A tyrosine on one helix, with a glutamate one turn further along, marked the site studied on this peptidoglycan-binding domain-containing protein from Streptomyces. The binder was a 122-residue nanobody. Everything reported here about binding, structures and outcomes alike, came from computational prediction rather than measurement.

Target sequence: MSAVLACGVAVSPSAGAAVRPTCNTTKAVSVTSGHSVTVPAYGSSKNSTCKLVLNRSTENPAVKALQRSLKNCEGYSYLDVDGFYGPQTYLAVEALQKKYKLDPDGIYGPNTRDSMKHYSSTLGCARL

Starting nanobody: QVQLQESGGGLVQAGGSLRLSCAASGTTSNIYFMGWYRQAPGKERELVAGITTDGTTLYADSVKGRFTISRDNAKNTVYLQMNSLKPEDTAVYYCAVKDLEYERRGDGETYWGQGTQVTVSS

The predicted pose of the binder on its target:
């Protein structure tokens, strides 16, 4: 049982591992005066703490944002911005993670988000 | 925690075949990817093949057409059929399983098998 019950009620028991929601939209995040980058996000609140994984079955605007950043800002010029997190997107994310000394798990999430450069139509490329 | 048991390696002549298997046990409910990486002496570990729970496969260019990955979801087991083996395929093959549960520092978690030697003689 979770420690929440020991402390009186429902707790975050666990600081343990969890599974993040799948990104399904995009968010513009200010990076300097007058400029923003576009990052994957989730839900109406546009929470950028979300994940994207190898999955070819669903076109996803969050994947398009990731692909545009990988293509234009991180040197993966061969990628199509098609909205499908397919094998080439997986391999690019894995390679990017190795480049930035992250666990090369091929899963886009907050650590990859914070390490990589993101596309900005007005600035070019920037990190958060 | 996920524990992995690999089997099926060995010595084979060029042109021959081997079949690797890897069974996952433990906390397996969030596994999303199962597959193999390989590492030859003096080289970095590289992807060979992988398959997701929805059946999406990926292969290194060097093995396309020769290797086939498949999985048995009921047994949490992944199989790599390796045909038309070449001396260049000689390496230690590591089962890899990637889990959607994350640690604070990662976006997910990767579990590795102990490795099985594949040696292809000319």

Numbering was sequential along each chain, with no antibody scheme applied. In the starting model, binder F33 and L58 lay against that tyrosine, target Y90, and framework residue Y37 hydrogen-bonded to both it and target E94. CDR1 and CDR2 also met target V53 and L54, while CDR3 reached the loops around target V19 and I107. Each variant was compared with the reference, the best design up to that point.

## Variant 1: G106Y

G106Y, in CDR3, was predicted to be damaging. The glycine backbone had hydrogen-bonded to target N111, whereas the tyrosine rested against target D103 without that bond. A bulky ring probably suited this stretch of loop less well, and the starting design remained the reference.

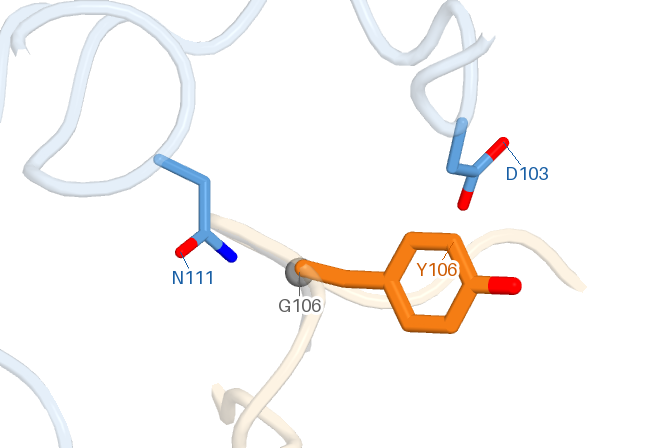
G106Y with target D103 and N111; in close-ups the old side chain is gray, the new one orange and target residues blue. In every panel, a dashed line is a polar contact in that particular model; the text goes by what most predictions agree on, which may be fewer bonds.

## Variant 2: K98W

The CDR3 mutation K98W was predicted to be severely damaging, and no reliable binding pose emerged. The lysine had formed a salt bridge with target E94, hydrogen-bonded to Y90 and the P104 backbone, and leaned on D105. Tryptophan, rigid and uncharged, presumably could not satisfy these acidic surroundings.

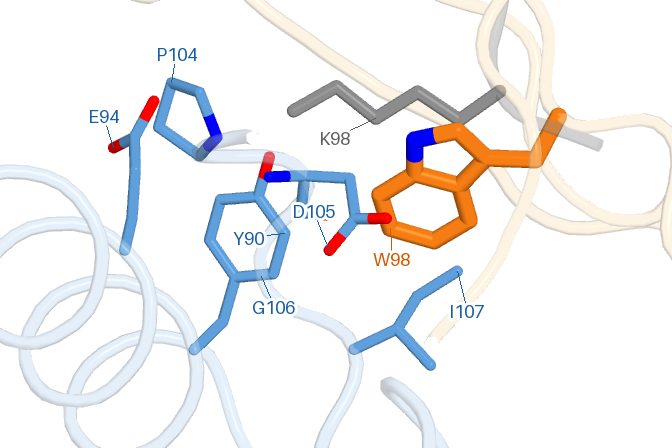
K98W with target Y90, E94, P104 and D105.

## Variant 3: R105G

R105G, also in CDR3, was predicted to be advantageous and became the reference. Arginine and glycine made the same backbone hydrogen bond to target N111, so the long side chain appeared dispensable. The contacts did not explain the gain itself.

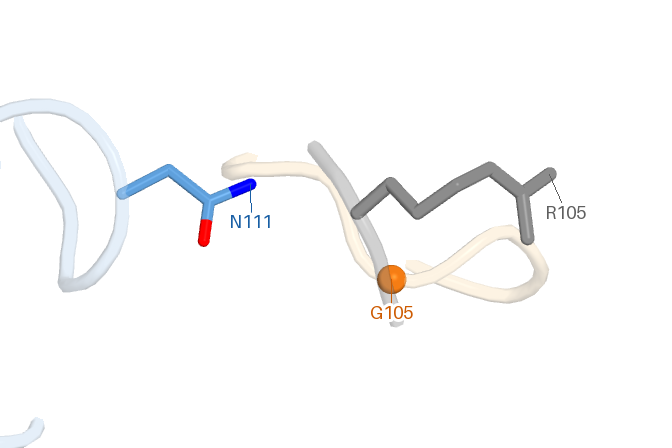
R105G with target N111.

## Variant 4: Y32F

In CDR1, Y32F was predicted to be tolerated, leaving the reference unchanged. Phenylalanine kept the packing against target V53 and I107 and reached Y90, but lost the hydrogen bond to the target's D105 backbone. The hydroxyl therefore seemed optional.

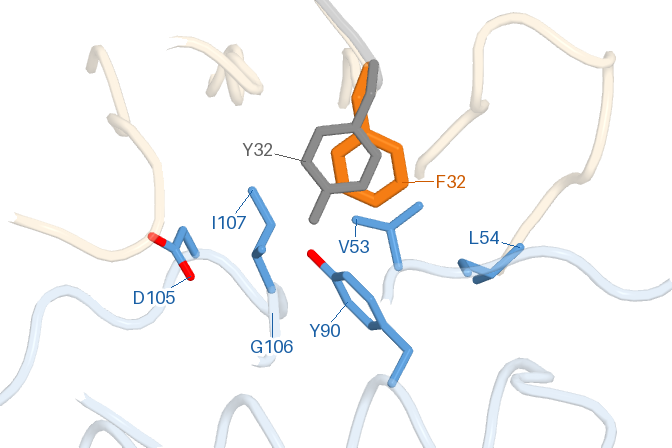
Y32F with target V53, Y90, D105 and I107.

## Variant 5: E101S

The prediction for E101S in CDR3 was advantageous, and the mutation joined R105G in the reference. Glutamate had lain against target A17, while serine only grazed A17, A18 and V19. Nearby, binder L100 gained a backbone hydrogen bond to target K51 and packing against I107, although binder K98 and Y102 each lost a hydrogen bond. The benefit may have come from the loop resettling, or from removing a charge beside nonpolar residues.

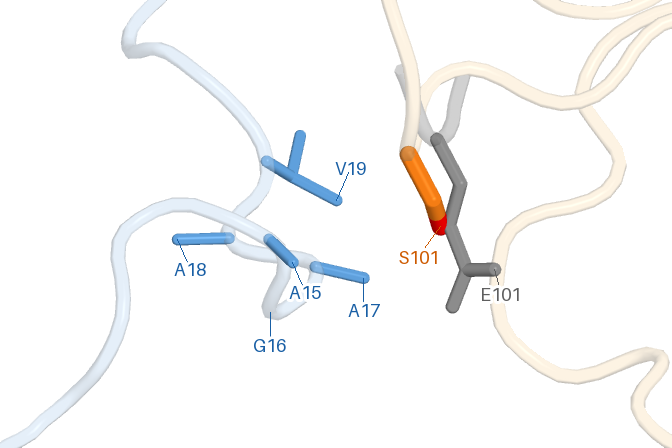
E101S with target A17, A18 and V19.

## Variant 6: Y32Q and L58E

Together, Y32Q in CDR1 and L58E in CDR2 were predicted to be strongly damaging. Glutamine retained contact with target V53 but no longer packed against L54 or I107. Glutamate gained a salt bridge to target R56 but left Y90, as did binder F33. Lost hydrophobic packing probably outweighed the new charge pair, though neither mutation could be blamed individually.

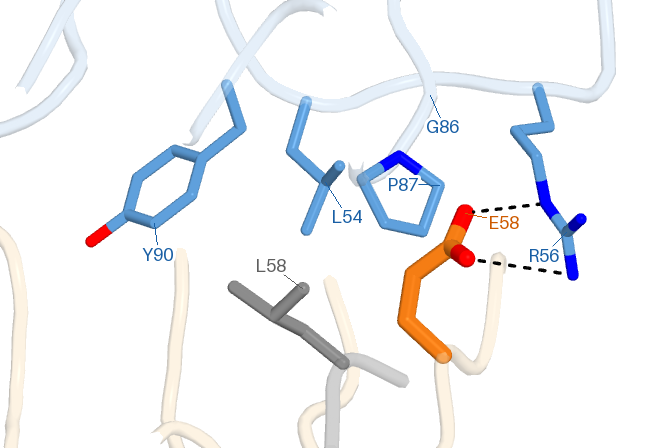
L58E with target L54, R56, P87 and Y90.

## Variant 7: G105N

G105N was predicted to be highly damaging. In the current reference, this CDR3 glycine shared a backbone hydrogen bond with target D103; asparagine lost it and merely brushed target R20 and N111. Binder L100 also gave up its bond to target K51 and its packing on I107, suggesting that the loop had shifted unfavorably.

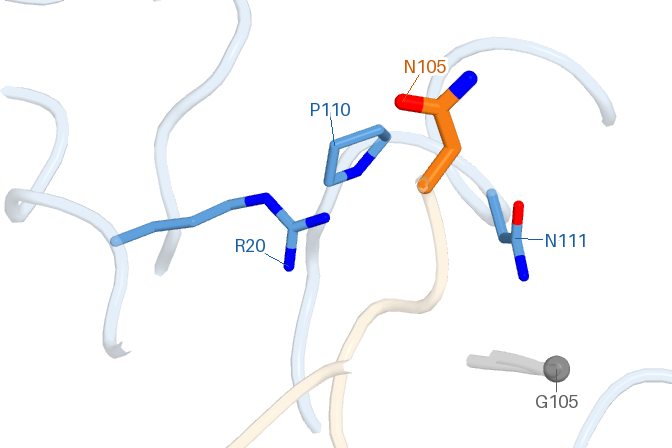
G105N with target R20 and N111, the old binder laid onto the new pose.

## Variant 8: G108R

For G108R in CDR3, the predicted effect was severely damaging, and the complex could not be modelled with confidence. The glycine backbone had hydrogen-bonded to target D105. Such a close approach may have left no room for arginine, despite its complementary charge.

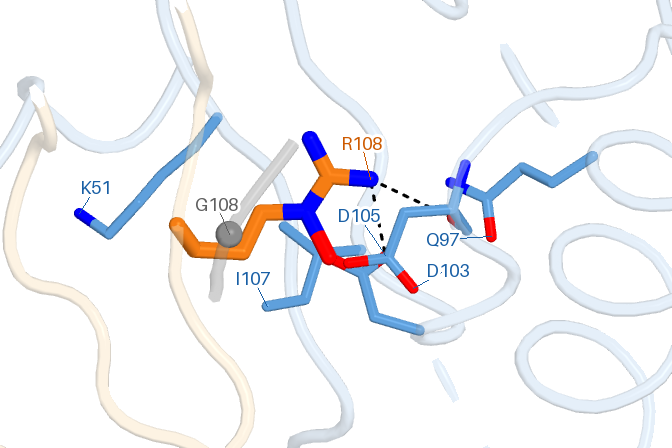
G108R with target K51, D103, D105 and I107.

## Variant 9: D107N

The CDR3 mutation D107N was predicted to be very damaging. The aspartate had hydrogen-bonded to the backbone of target G109, N111 and T112 and to the T112 side chain. Asparagine lost all of these and bonded to target D105 and the I107 backbone instead, while binder K98 lost its salt bridge. The aspartate sat at the start of a target helix, where free backbone NH groups favor a carboxylate, so a neutral amide was probably a poor substitute despite its similar shape.

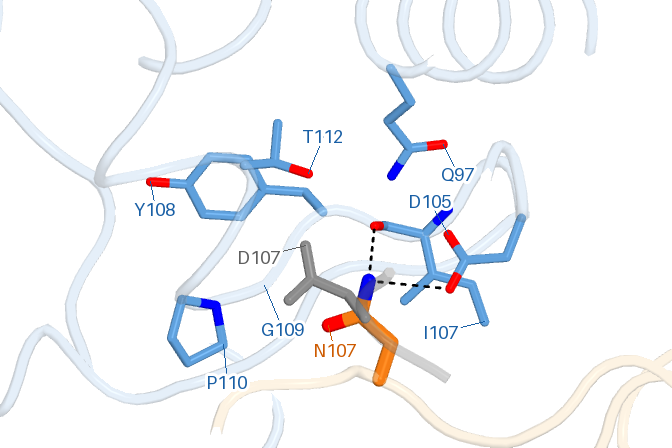
D107N with target D105, I107, G109 and T112.

## Variant 10: L100Y

L100Y, in CDR3, was predicted to be damaging. Tyrosine preserved the backbone hydrogen bond to target K51 but lost leucine's packing against I107. In CDR1, binder N30 parted from target V19 and binder Y32 from target L54. The smaller aliphatic side chain seemed the better fit between these loops.

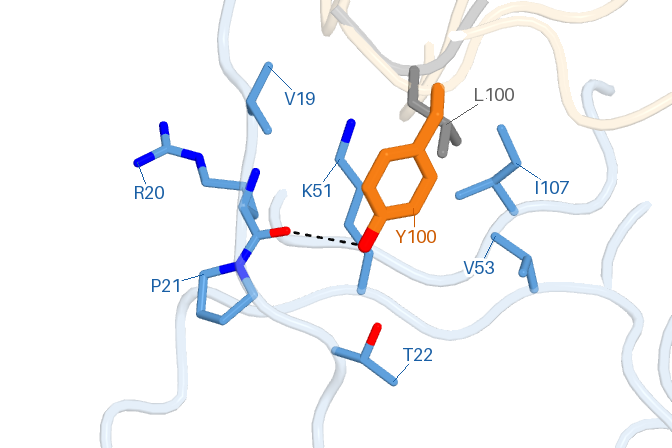
L100Y with target V19, K51, V53 and I107.

## Variant 11: T56I and Y102P

Combining T56I in CDR2 with Y102P in CDR3 was predicted to be advantageous, and both entered the reference. Isoleucine kept threonine's contacts with target L54 and R56 and added N55; proline kept tyrosine's contact with target A17 and added R20. The backbone of binder G55 also gained a hydrogen bond to target R56. Extra nonpolar surface or a stiffer CDR3 could have helped, but the two contributions were not separated.

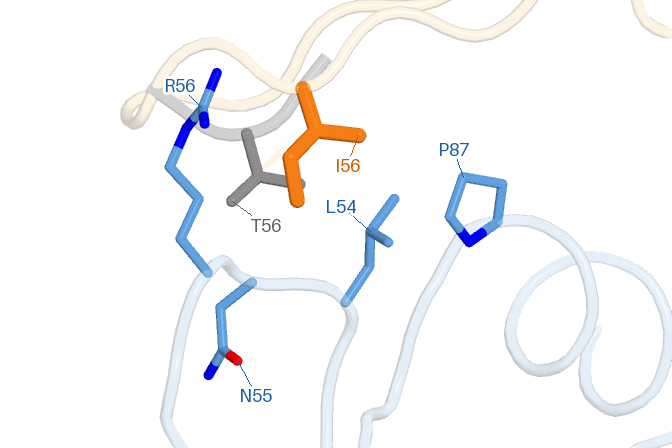
T56I with target L54, N55 and R56.

## Variant 12: N30G and L58K

N30G in CDR1, paired with L58K in CDR2, was predicted to be severely damaging and yielded no dependable pose. The asparagine had rested on target V19, and the leucine on P87, Y90 and L91. A charge on that hydrophobic patch was a plausible cause, as in variant 6, but again a second mutation clouded the inference.

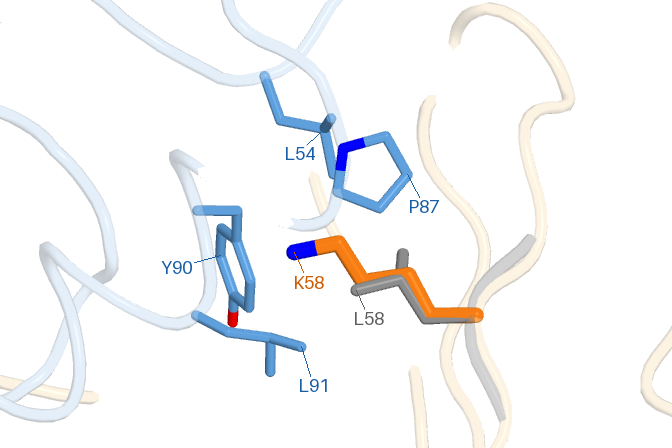
L58K with target L54, P87, Y90 and L91, the variant laid onto the earlier design's pose.

## Variant 13: S101F

S101F was predicted to be tolerated and was not carried forward. Where the CDR3 serine had scarcely reached the target, phenylalanine packed against A17, A18 and V19, while binder P102 lost its contact with target A17. This position apparently accepted both small and large uncharged residues.

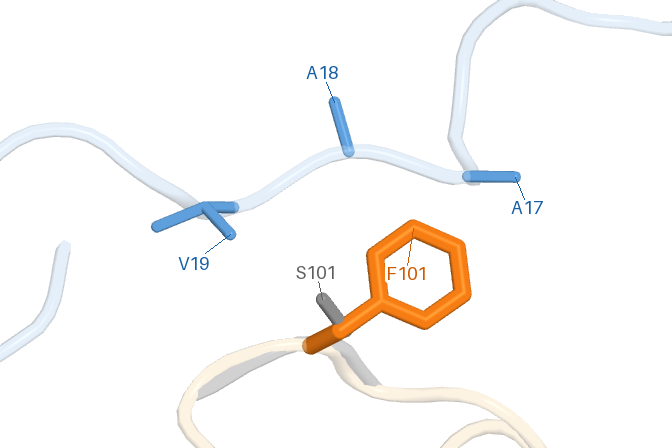
S101F with target A17, A18 and V19.

## Variant 14: T110Y

Late in CDR3, T110Y was predicted to be strongly damaging. Threonine had hydrogen-bonded to target D103 through both backbone and side chain. Tyrosine exchanged these bonds for one to the target's P104 backbone and packing on P104 and D105, and binder Y37 lost its bond to target Y90. A short hydroxyl side chain probably matched the aspartate better.

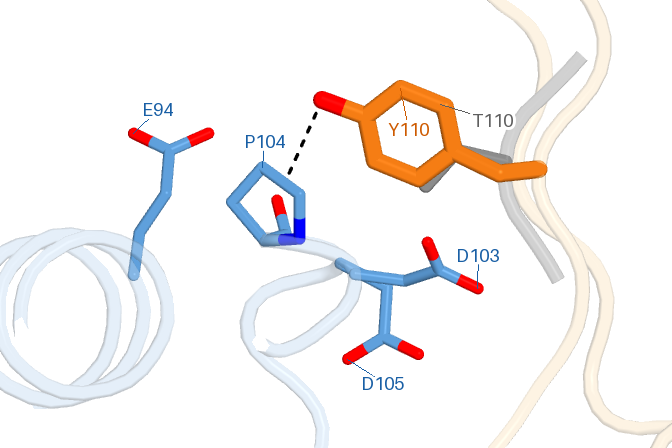
T110Y with target E94, D103, P104 and D105.

## Variant 15: F33Y and G105T

F33Y in CDR1 and G105T in CDR3 were predicted to be jointly tolerated, so the reference stood. Either aromatic ring packed against target Y90. The backbone at binder position 105 switched its hydrogen bond from target N111 to D103, while binder G106 took up N111 and binder D107 gained a salt bridge to target R20. Glycine was thus not obligatory at 105, at least alongside F33Y.

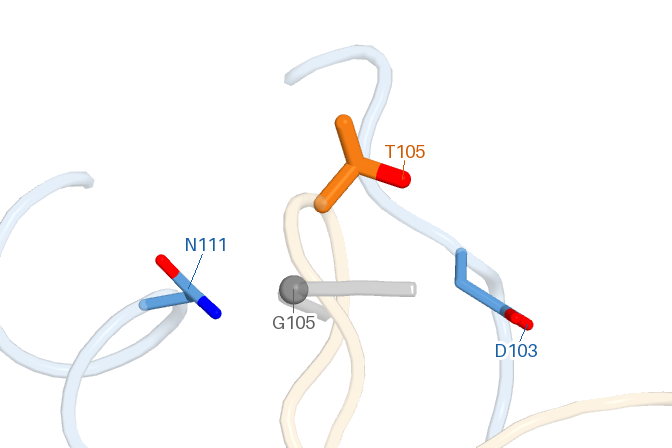
G105T with target D103 and N111, the old binder laid onto the new pose.

## Variant 16: D99N

The prediction for D99N in CDR3 was neutral, and it was not adopted. Both residues made only glancing contact with target I107, which likely explained why this charge mattered so little.

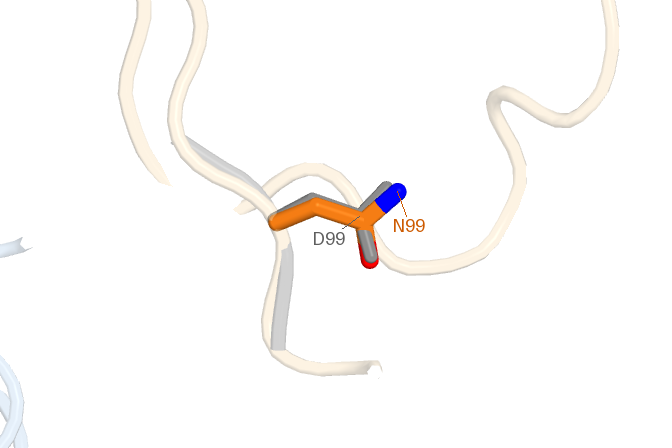
D99N, with no target residue close enough to be drawn.

## Variant 17: K98E

K98E was predicted to be severely damaging, with no credible pose. The CDR3 lysine had still been bonded to target E94, Y90 and the P104 backbone. Glutamate would bring a negative charge between target E94 and D105. Taken with K98W, this suggested a need for a positive hydrogen-bond donor.

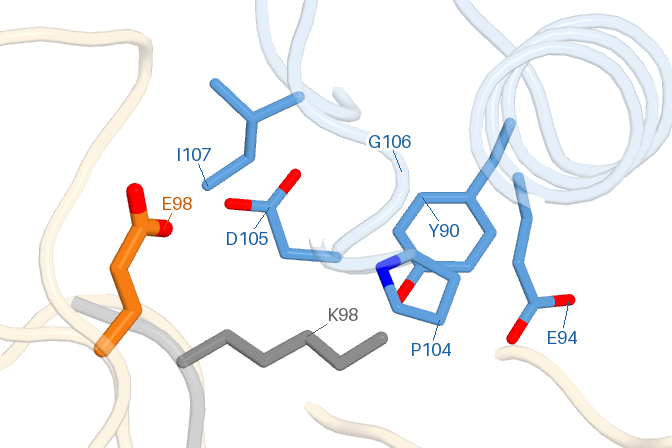
K98E with target Y90, E94, P104 and D105.

## Variant 18: D107Y

D107Y, in CDR3, was predicted to be extremely damaging, and the binder could not be placed reliably. Tyrosine removed the carboxylate that had bonded to target G109, N111 and T112, and added bulk. As with D107N, the likeliest cause was losing that anchor at the start of the helix.

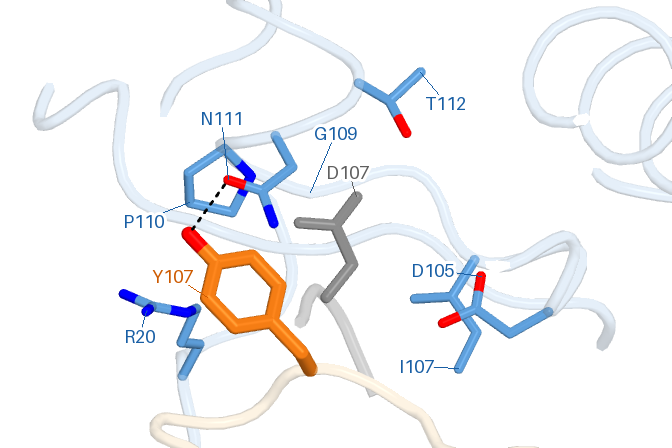
D107Y with target R20, G109, N111 and T112.

## The resulting design

The best design overall was variant 11, carrying T56I, E101S, Y102P and R105G. It was predicted to bind far better than the starting nanobody, through a confidently modelled interface.

Final sequence: QVQLQESGGGLVQAGGSLRLSCAASGTTSNIYFMGWYRQAPGKERELVAGITTDGITLYADSVKGRFTISRDNAKNTVYLQMNSLKPEDTAVYYCAVKDLSPERGGDGETYWGQGTQVTVSS

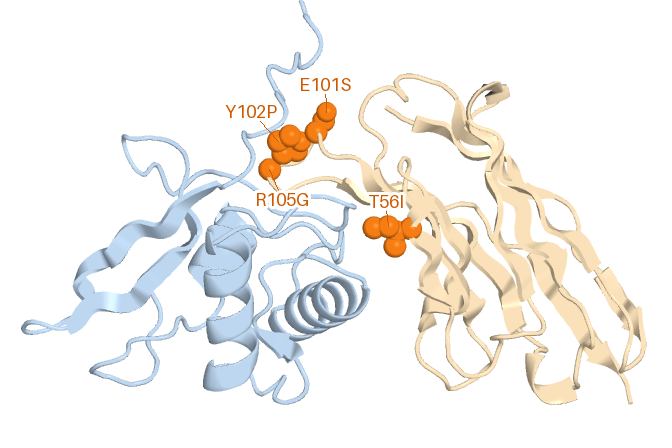
The whole final complex, with the target pale blue, the binder pale orange and side chains that differ from the start as orange spheres.

The predictions favored two charged anchors on the binder: lysine at 98, facing target Y90 and E94, and aspartate at 107, meeting the target backbone at G109, N111 and T112. Around these, they favored glycine at binder positions 106 and 108, glycine or possibly threonine at 105, and threonine at 110 for target D103.

Nonpolar contacts completed the modelled interface: an aromatic ring at binder position 32 for target V53 and I107, another at 33 for Y90, and leucine at 100. Leucine at 58, covering target P87, Y90 and L91, and isoleucine at 56 with proline at 102 were supported only by paired mutations. Binder positions 99 and 101 were more permissive, although serine was preferred to glutamate at 101. The predictions argued against altering either anchor, placing bulky residues at 100, 106, 108 or 110, using asparagine at 105 and, less certainly, introducing a charge at 58.